A binder to this site on the creatinase N-terminal domain-containing protein from Fastidiosibacteraceae faces a chemically mixed surface. Hydrophobic side chains lie among charged groups and exposed loop backbone, so burying the former means also compensating the latter for the water they lose. A series of nanobody (VHH) mutants was compared at this site. All structures and binding effects described here were computed, and none was measured experimentally.

Target sequence: MNNQNQLLQLLSLRLKDYDAIVVGEDKKMYIAGIIPLINDANINFMLPIYIAQTTRHIALIKTKLETAGIRVIYILDNRYTIEENEPTGEELIKLWHIENDSVLITSSHCDISQQNPGYPVFDKIMPIIDPCEL

Starting nanobody sequence: QVQLQESGGGLVQPGSSLRLSCAASGFMFELRVMHWVRQAPGKGPEWVSIIQPNGNGTNYATSVKGRFSISRDNPSKTLYLQMNSLRPEDSAVYYCARPSRGRGFSRNPSDLPYRGQGTQVTVSS

Co-folded model of the target and the binder:
Amino acid sequence: MNNQNQLLQLLSLRLKDYDAIVVGEDKKMYIAGIIPLINDANINFMLPIYIAQTTRHIALIKTKLETAGIRVIYILDNRYTIEENEPTGEELIKLWHIENDSVLITSSHCDISQQNPGYPVFDKIMPIIDPCEL
Amino acid sequence: QVQLQESGGGLVQPGSSLRLSCAASGFMFELRVMHWVRQAPGKGPEWVSIIQPNGNGTNYATSVKGRFSISRDNPSKTLYLQMNSLRPEDSAVYYCARPSRGRGFSRNPSDLPYRGQGTQVTVSS
């Protein structure tokens, strides 16, 4: 199966119920990898896309949009490295109780919880080598 | 409280142009997808056009595509509809509309409940 096709299919079914997309991803290369796929899913919905590179920035965007009554779907990386001691995407989803409105993206399936977290989890677009095998 | 006020309608001949305006207040206009909806006498409401919060993405009902252009000015909280090559079938009351939460994409007028009193456009020879 193509990981990208599964993510595209999921977003194409989900976006109709949202007002905005928030993407959390700290690395520019992975932003460049996922935005085209989000744009393909979003072509008929035209939702605004907000991109944040730190968990603090995600929190600021979330507060602004949700206080304005905007329903947001979150597409979040699990690891954030720009600021010190940032929570993971998994921790944010639990803290904010946004499981039903979130998709988690990870650089490696080894880096995520092995439990069924209650939200979709997908690999980042550009793993060159399976990090579990190195 | 959400307030929307449409203006710019009038009586014009076929082939004419009109520009409608909508003044918005009581919500974060710049964060919202905005729509135009119209309602002709004896008919249900019809979705006309949509614009993204930043103004960069637009779409139109097939019946008006190529003739109508939606735009917005976020600093003045104003939505616009430029109507060119007007036809008698464009005669209607035009409303700007803000969607219900989570229905920003919806082209169903029942999901677009926040509207002003409307502005009448009448196209007749």

Numbering is sequential along each chain and follows no antibody scheme. Each mutant was compared with the parent sequence, the best design up to that point, and its mutations were discarded unless stated otherwise.

## Mutant S100M

S100, in the nanobody's CDR3, made only marginal contact with target D19. With methionine there, predicted affinity decreased sharply. No reliable bound structure was obtained, and so faint an original contact does not explain the loss, although the loop may have lacked room for a longer side chain.

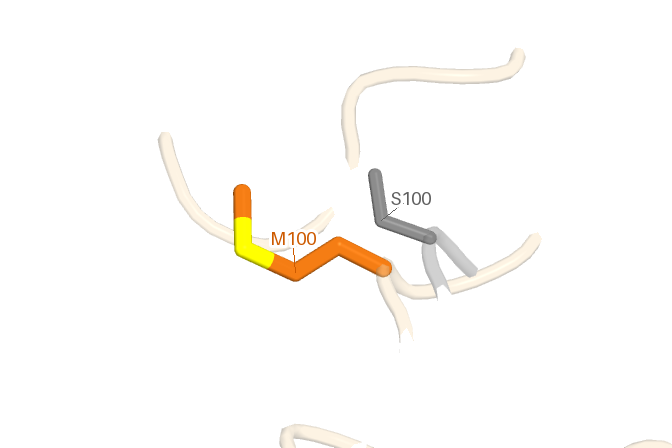
S100M, with the old side chain gray and the new one orange; target residues, blue in the close-ups, are too distant to appear here. Each close-up shows one of several predicted models, with close polar atoms joined by dashes; a bond that most other predictions lack is treated as absent in the text.

## Mutant M28D

In CDR1, M28 rested against A68 in a target helix. Its replacement by aspartate was predicted to improve binding, and M28D entered the parent sequence. D28 kept the same contact, leaving the gain without an evident structural cause. A carboxylate may suit this position through better solvation or attraction to nearby target K64.

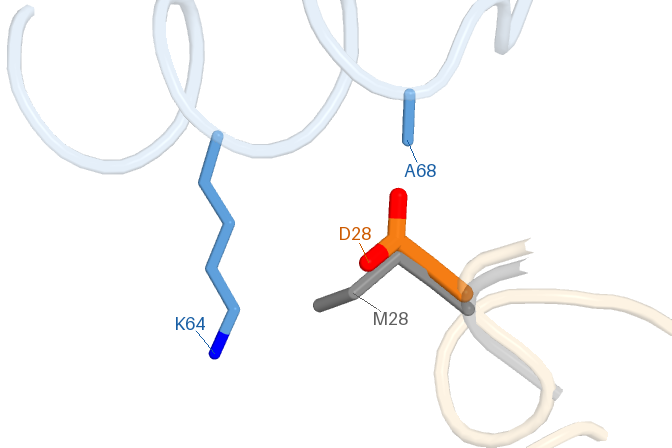
M28D beside target K64 and A68.

## Mutant R32F

R32 of CDR1 hydrogen-bonded to the backbone of target A68 and G69 and lay against I70. Phenylalanine in its place was strongly disfavored by the calculation. The complex could not be modelled with confidence, plausibly because a phenyl ring cannot supply the hydrogen bonds that arginine donates.

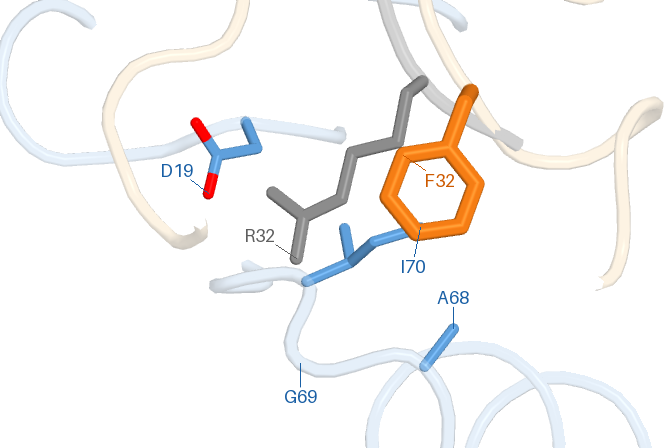
R32F with target D19, A68, G69 and I70.

## Mutant Q52N

Q52N shortened a CDR2 side chain that touched target M46 and hydrogen-bonded to its backbone. The modelled interaction became much weaker, and no dependable binding geometry emerged. Asparagine retains the amide but has one methylene fewer, which may have left it short of its partner in this parent sequence.

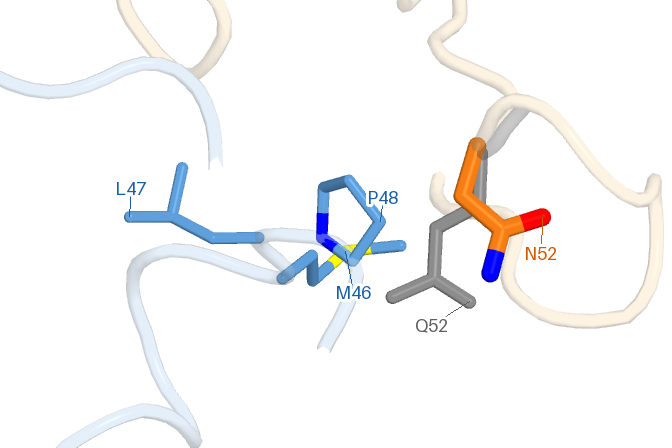
Q52N, superimposed on the parent pose, with target M46, L47 and P48.

## Mutant Q52N/F105P

Here Q52N, at the contact with target M46, was combined with F105P in CDR3, where phenylalanine lay against target K16 and F45. The pair was predicted to be severely damaging. The nanobody's placement was uncertain, and proline evidently did not compensate for the shortened amide.

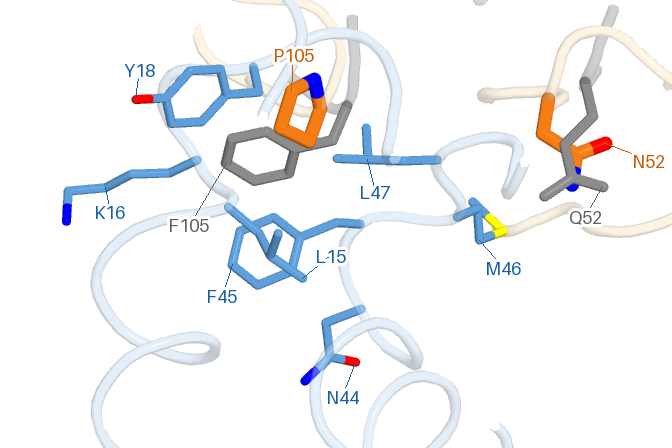
Q52N and F105P amid target residues including K16, F45, M46 and L47.

## Mutant F105P

On its own, F105P removed the aromatic ring that met target K16 and F45. Predicted affinity decreased greatly. P105 still touched F45, but the backbone hydrogen bonds from binder G102 and G104 to target D19 disappeared, as did the salt bridge from binder R103 to target D17. Proline restricts backbone geometry and, in this background, probably displaced the preceding stretch of CDR3.

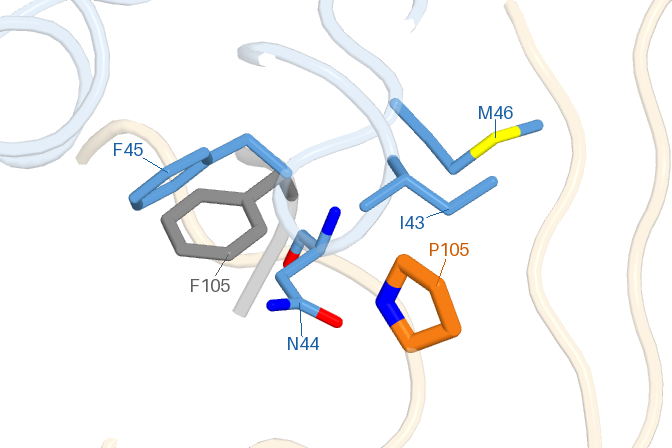
F105P, with the parent binder superimposed on the new pose, near target I43, N44, F45 and M46.

## Mutant L31V/R32Y

L31V altered the CDR1 leucine nestled against target K64, L65 and I70, while R32Y replaced the arginine bonded to the backbone of target A68 and G69. Together they were predicted to impair binding severely, and no credible complex resulted. Valine's shorter reach or tyrosine's different hydrogen-bonding geometry could each have contributed.

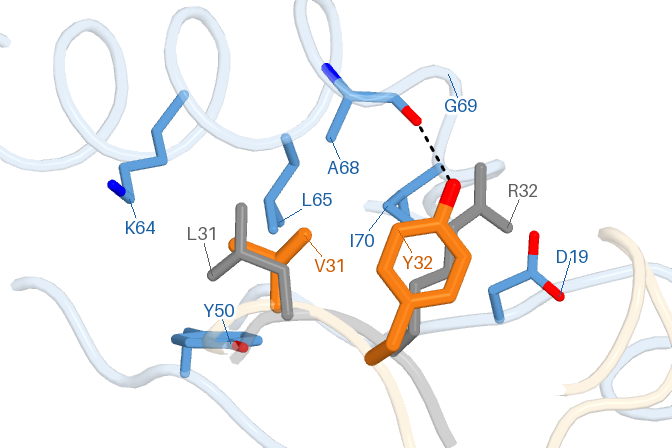
L31V and R32Y facing target residues including K64, L65, A68, G69 and I70.

## Mutant R103E

R103 in CDR3 formed a salt bridge with target D17, and its backbone hydrogen-bonded to target D19. The calculation strongly disfavored reversing its charge with glutamate. Although no trustworthy structure was available, repulsion from these aspartates is a likely reason.

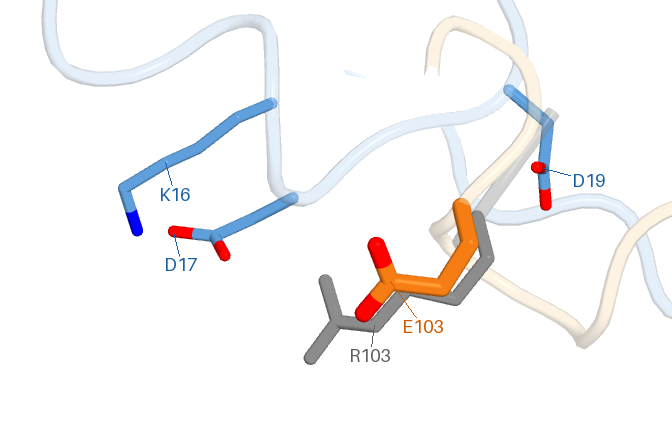
R103E near target K16, D17 and D19.

## Mutant Q52I/G102S

Q52I removed the amide bonded to the backbone of target M46, and G102S added a side chain where the CDR3 backbone bonded to target D19. The modelled interaction weakened greatly, leaving the binding mode unresolved. Isoleucine's side chain cannot hydrogen-bond and serine might crowd the loop, but their effects were not separated.

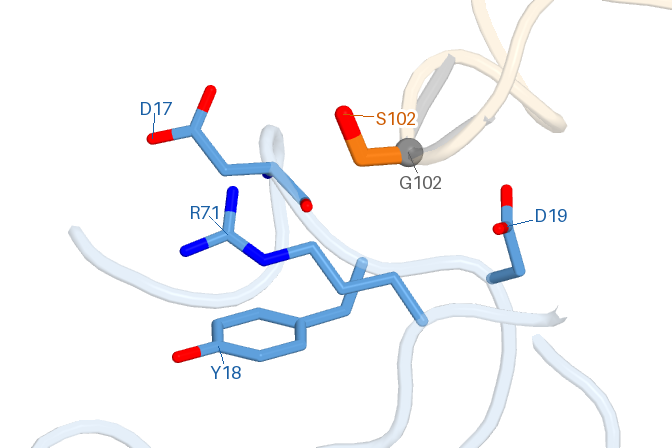
G102S, superimposed on the parent pose, with target D17, Y18, D19 and R71.

## Mutant R101Y

R101 of CDR3 hydrogen-bonded to the backbone of target G69 and contacted both G69 and the similarly charged R71. Substituting tyrosine was predicted to be highly damaging, and the mutant had no well-defined bound orientation. Any relief of charge repulsion was apparently outweighed, perhaps because a rigid ring could not follow the path of the flexible arginine.

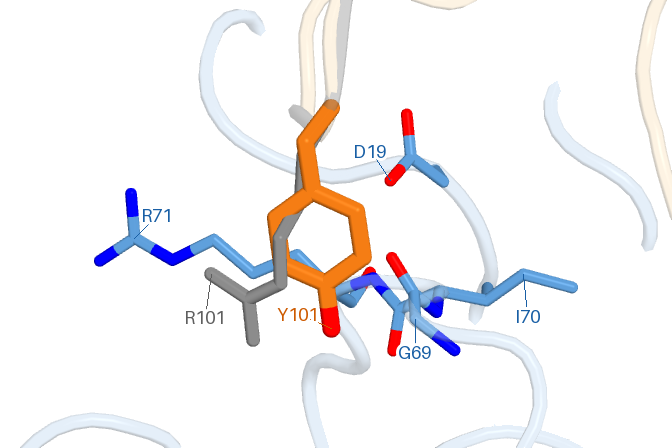
R101Y, overlaid on the parent pose, with target D19, G69, I70 and R71.

## Mutant L31V/G102H

L31V trimmed the side chain contacting target K64, L65 and I70, and G102H placed an imidazole at the backbone contact with target D19. A large decrease in predicted affinity followed. New contacts could not be assigned reliably; poorer packing in CDR1, crowding in CDR3 or both may have been responsible.

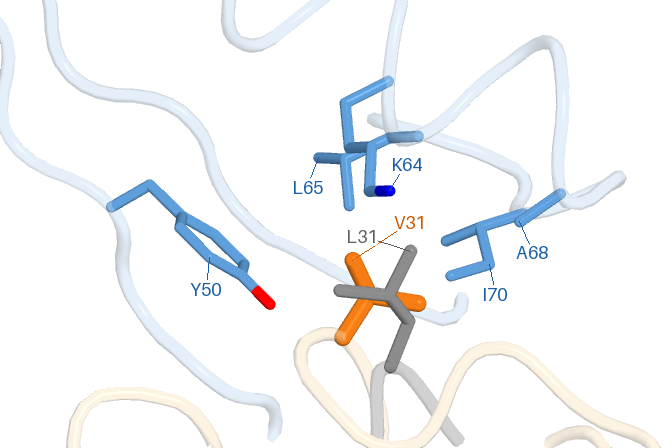
L31V among target Y50, K64, L65, A68 and I70.

## Mutant V33F/Q52N

V33F enlarged a CDR1 residue that had no consistent target contact, while Q52N shortened the side chain bonded to target M46. The combination was favored by the calculation, and both mutations joined M28D in the parent sequence.

F33 lay across target M46, L47 and P48, and N52 preserved both the packing and the backbone hydrogen bond at M46, although binder R101 lost its hydrogen bond to target G69. Since Q52N alone had been strongly disfavored in the same background, F33 accounted for the rescue, possibly by holding this hydrophobic loop within reach of the shorter amide. Whether asparagine was preferable to glutamine alongside F33 was not tested.

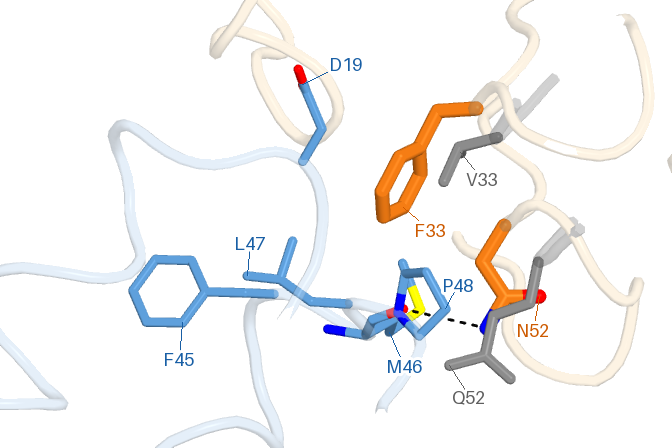
V33F and Q52N with target D19, F45, M46, L47 and P48.

## Mutant L31E/R32Q

L31E introduced a charge where leucine met target K64, L65 and I70, and R32Q removed one where arginine bonded to the backbone of target A68 and G69. Binding was predicted to be greatly impaired, with no convincing arrangement of the complex. Burying a carboxylate against nonpolar groups is costly, and glutamine reaches less far than arginine, so either change may have mattered.

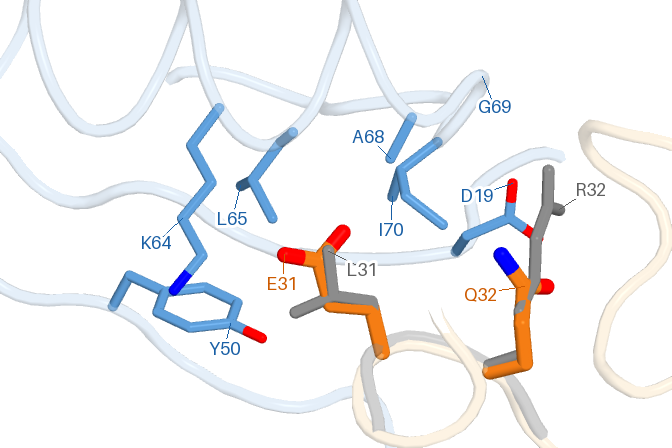
L31E and R32Q, overlaid on the parent pose, with target residues including K64, L65, A68, G69 and I70.

## Mutant F105P in the F33/N52 background

F105, still in contact with target K16 and F45, was again changed to proline. The modelled interaction became stronger, and F105P was retained in the parent sequence.

P105 fitted against target K16, F45 and L47, while binder G102 gained a backbone-to-backbone hydrogen bond with target Y18. The bonds to target D17 and D19 survived. The contrast with the earlier F105P mutant suggests that F33 and N52 seated the nanobody so that proline's rigidity supported the bound shape of CDR3.

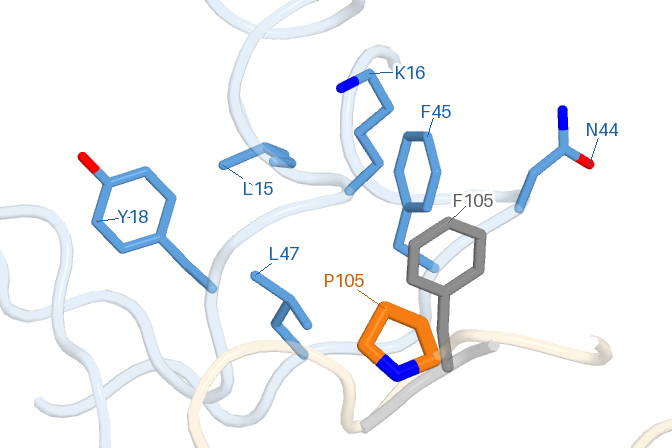
F105P with target L15, K16, Y18, N44, F45 and L47.

## Mutant G102E

The backbone of G102 now hydrogen-bonded to target Y18 and D19. Glutamate at this position was predicted to be very damaging. E102 lost those bonds and only grazed target R71. In CDR1, D28 left target A68, and R32 came to rest against A68 while losing its bond to target G69 and its contact with I70. Added bulk and negative charge beside an acidic loop probably shifted the whole nanobody.

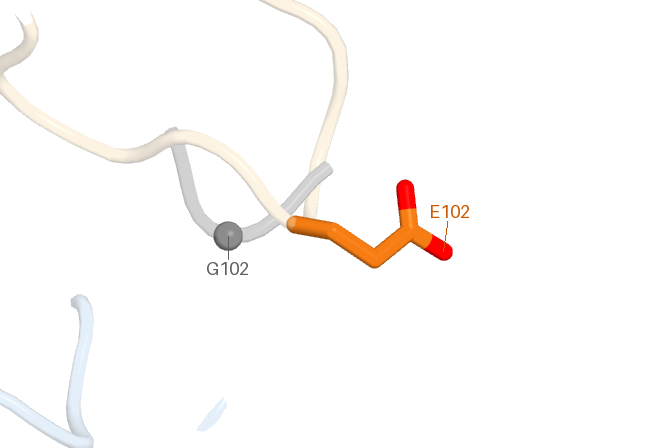
G102E, with the parent binder superimposed on the new pose and no target residue near enough to be drawn.

## Mutant R103L

R103L put a neutral side chain at the position that engaged target D17 and D19. Predicted affinity decreased steeply. L103 kept the backbone hydrogen bond to D19 but could not form the salt bridge with D17. Binder R32 also lost its bond to target G69, binder R101 its packing with target R71, and binder G102 its bond to target Y18. Taken with R103E, this suggests that the positive charge helped to anchor the wider interface.

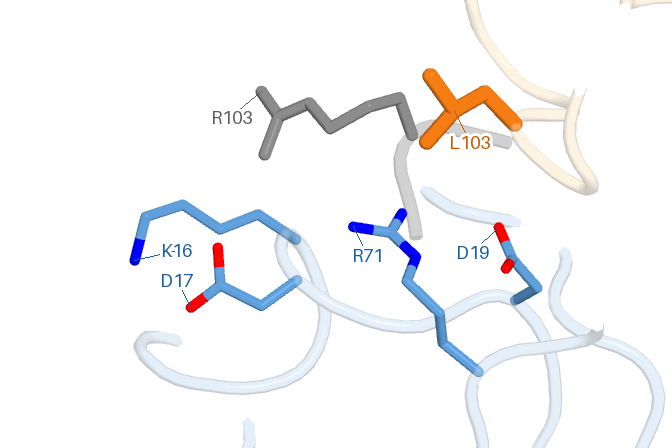
R103L near target K16, D17, D19 and R71.

## The preferred design and the requirements of the site

The best design carried M28D, V33F, Q52N and F105P. Its predicted binding was far stronger than that of the starting nanobody, and its interface was modelled with confidence.

Final nanobody sequence: QVQLQESGGGLVQPGSSLRLSCAASGFDFELRFMHWVRQAPGKGPEWVSIINPNGNGTNYATSVKGRFSISRDNPSKTLYLQMNSLRPEDSAVYYCARPSRGRGPSRNPSDLPYRGQGTQVTVSS

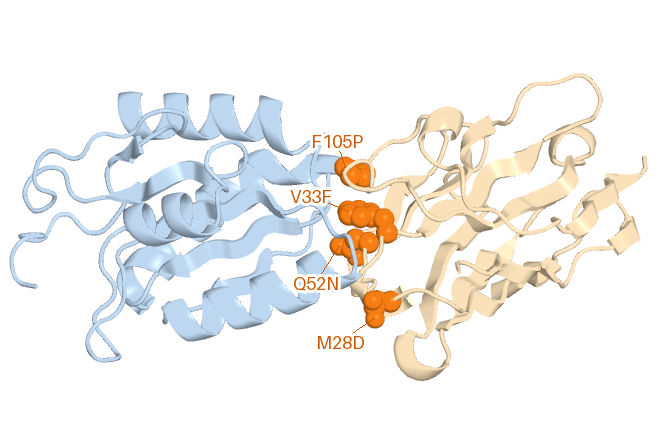
The final complex, with the target pale blue, the binder pale orange and side chains that differ from the start shown as orange spheres.

Around the target helix and adjoining loop, the predictions favored a binder with aspartate over methionine at 28, leucine at 31 against target K64, L65 and I70, and arginine at 32 to bond with the backbone of target A68 and G69. Along the hydrophobic target segment from F45 to P48, they favored an aromatic ring at binder position 33 and an amide at 52, with P53 adding packing. Proline at 105 was advantageous only once F33 and N52 were present.

At the acidic loop bearing target D17 and D19, the preferred binder offered a positive charge at 103, backbone hydrogen bonds from G102 and G104, and arginine at 101 reaching toward target G69 and R71. The calculations argued against methionine at 100, aromatic replacement of R32 or R101, loss of the charge at 103, glutamate at 102, and shortening Q52 without F33. Other substitutions at 102, and shorter or charged residues at 31, were also disfavored, although they appeared only in double mutants.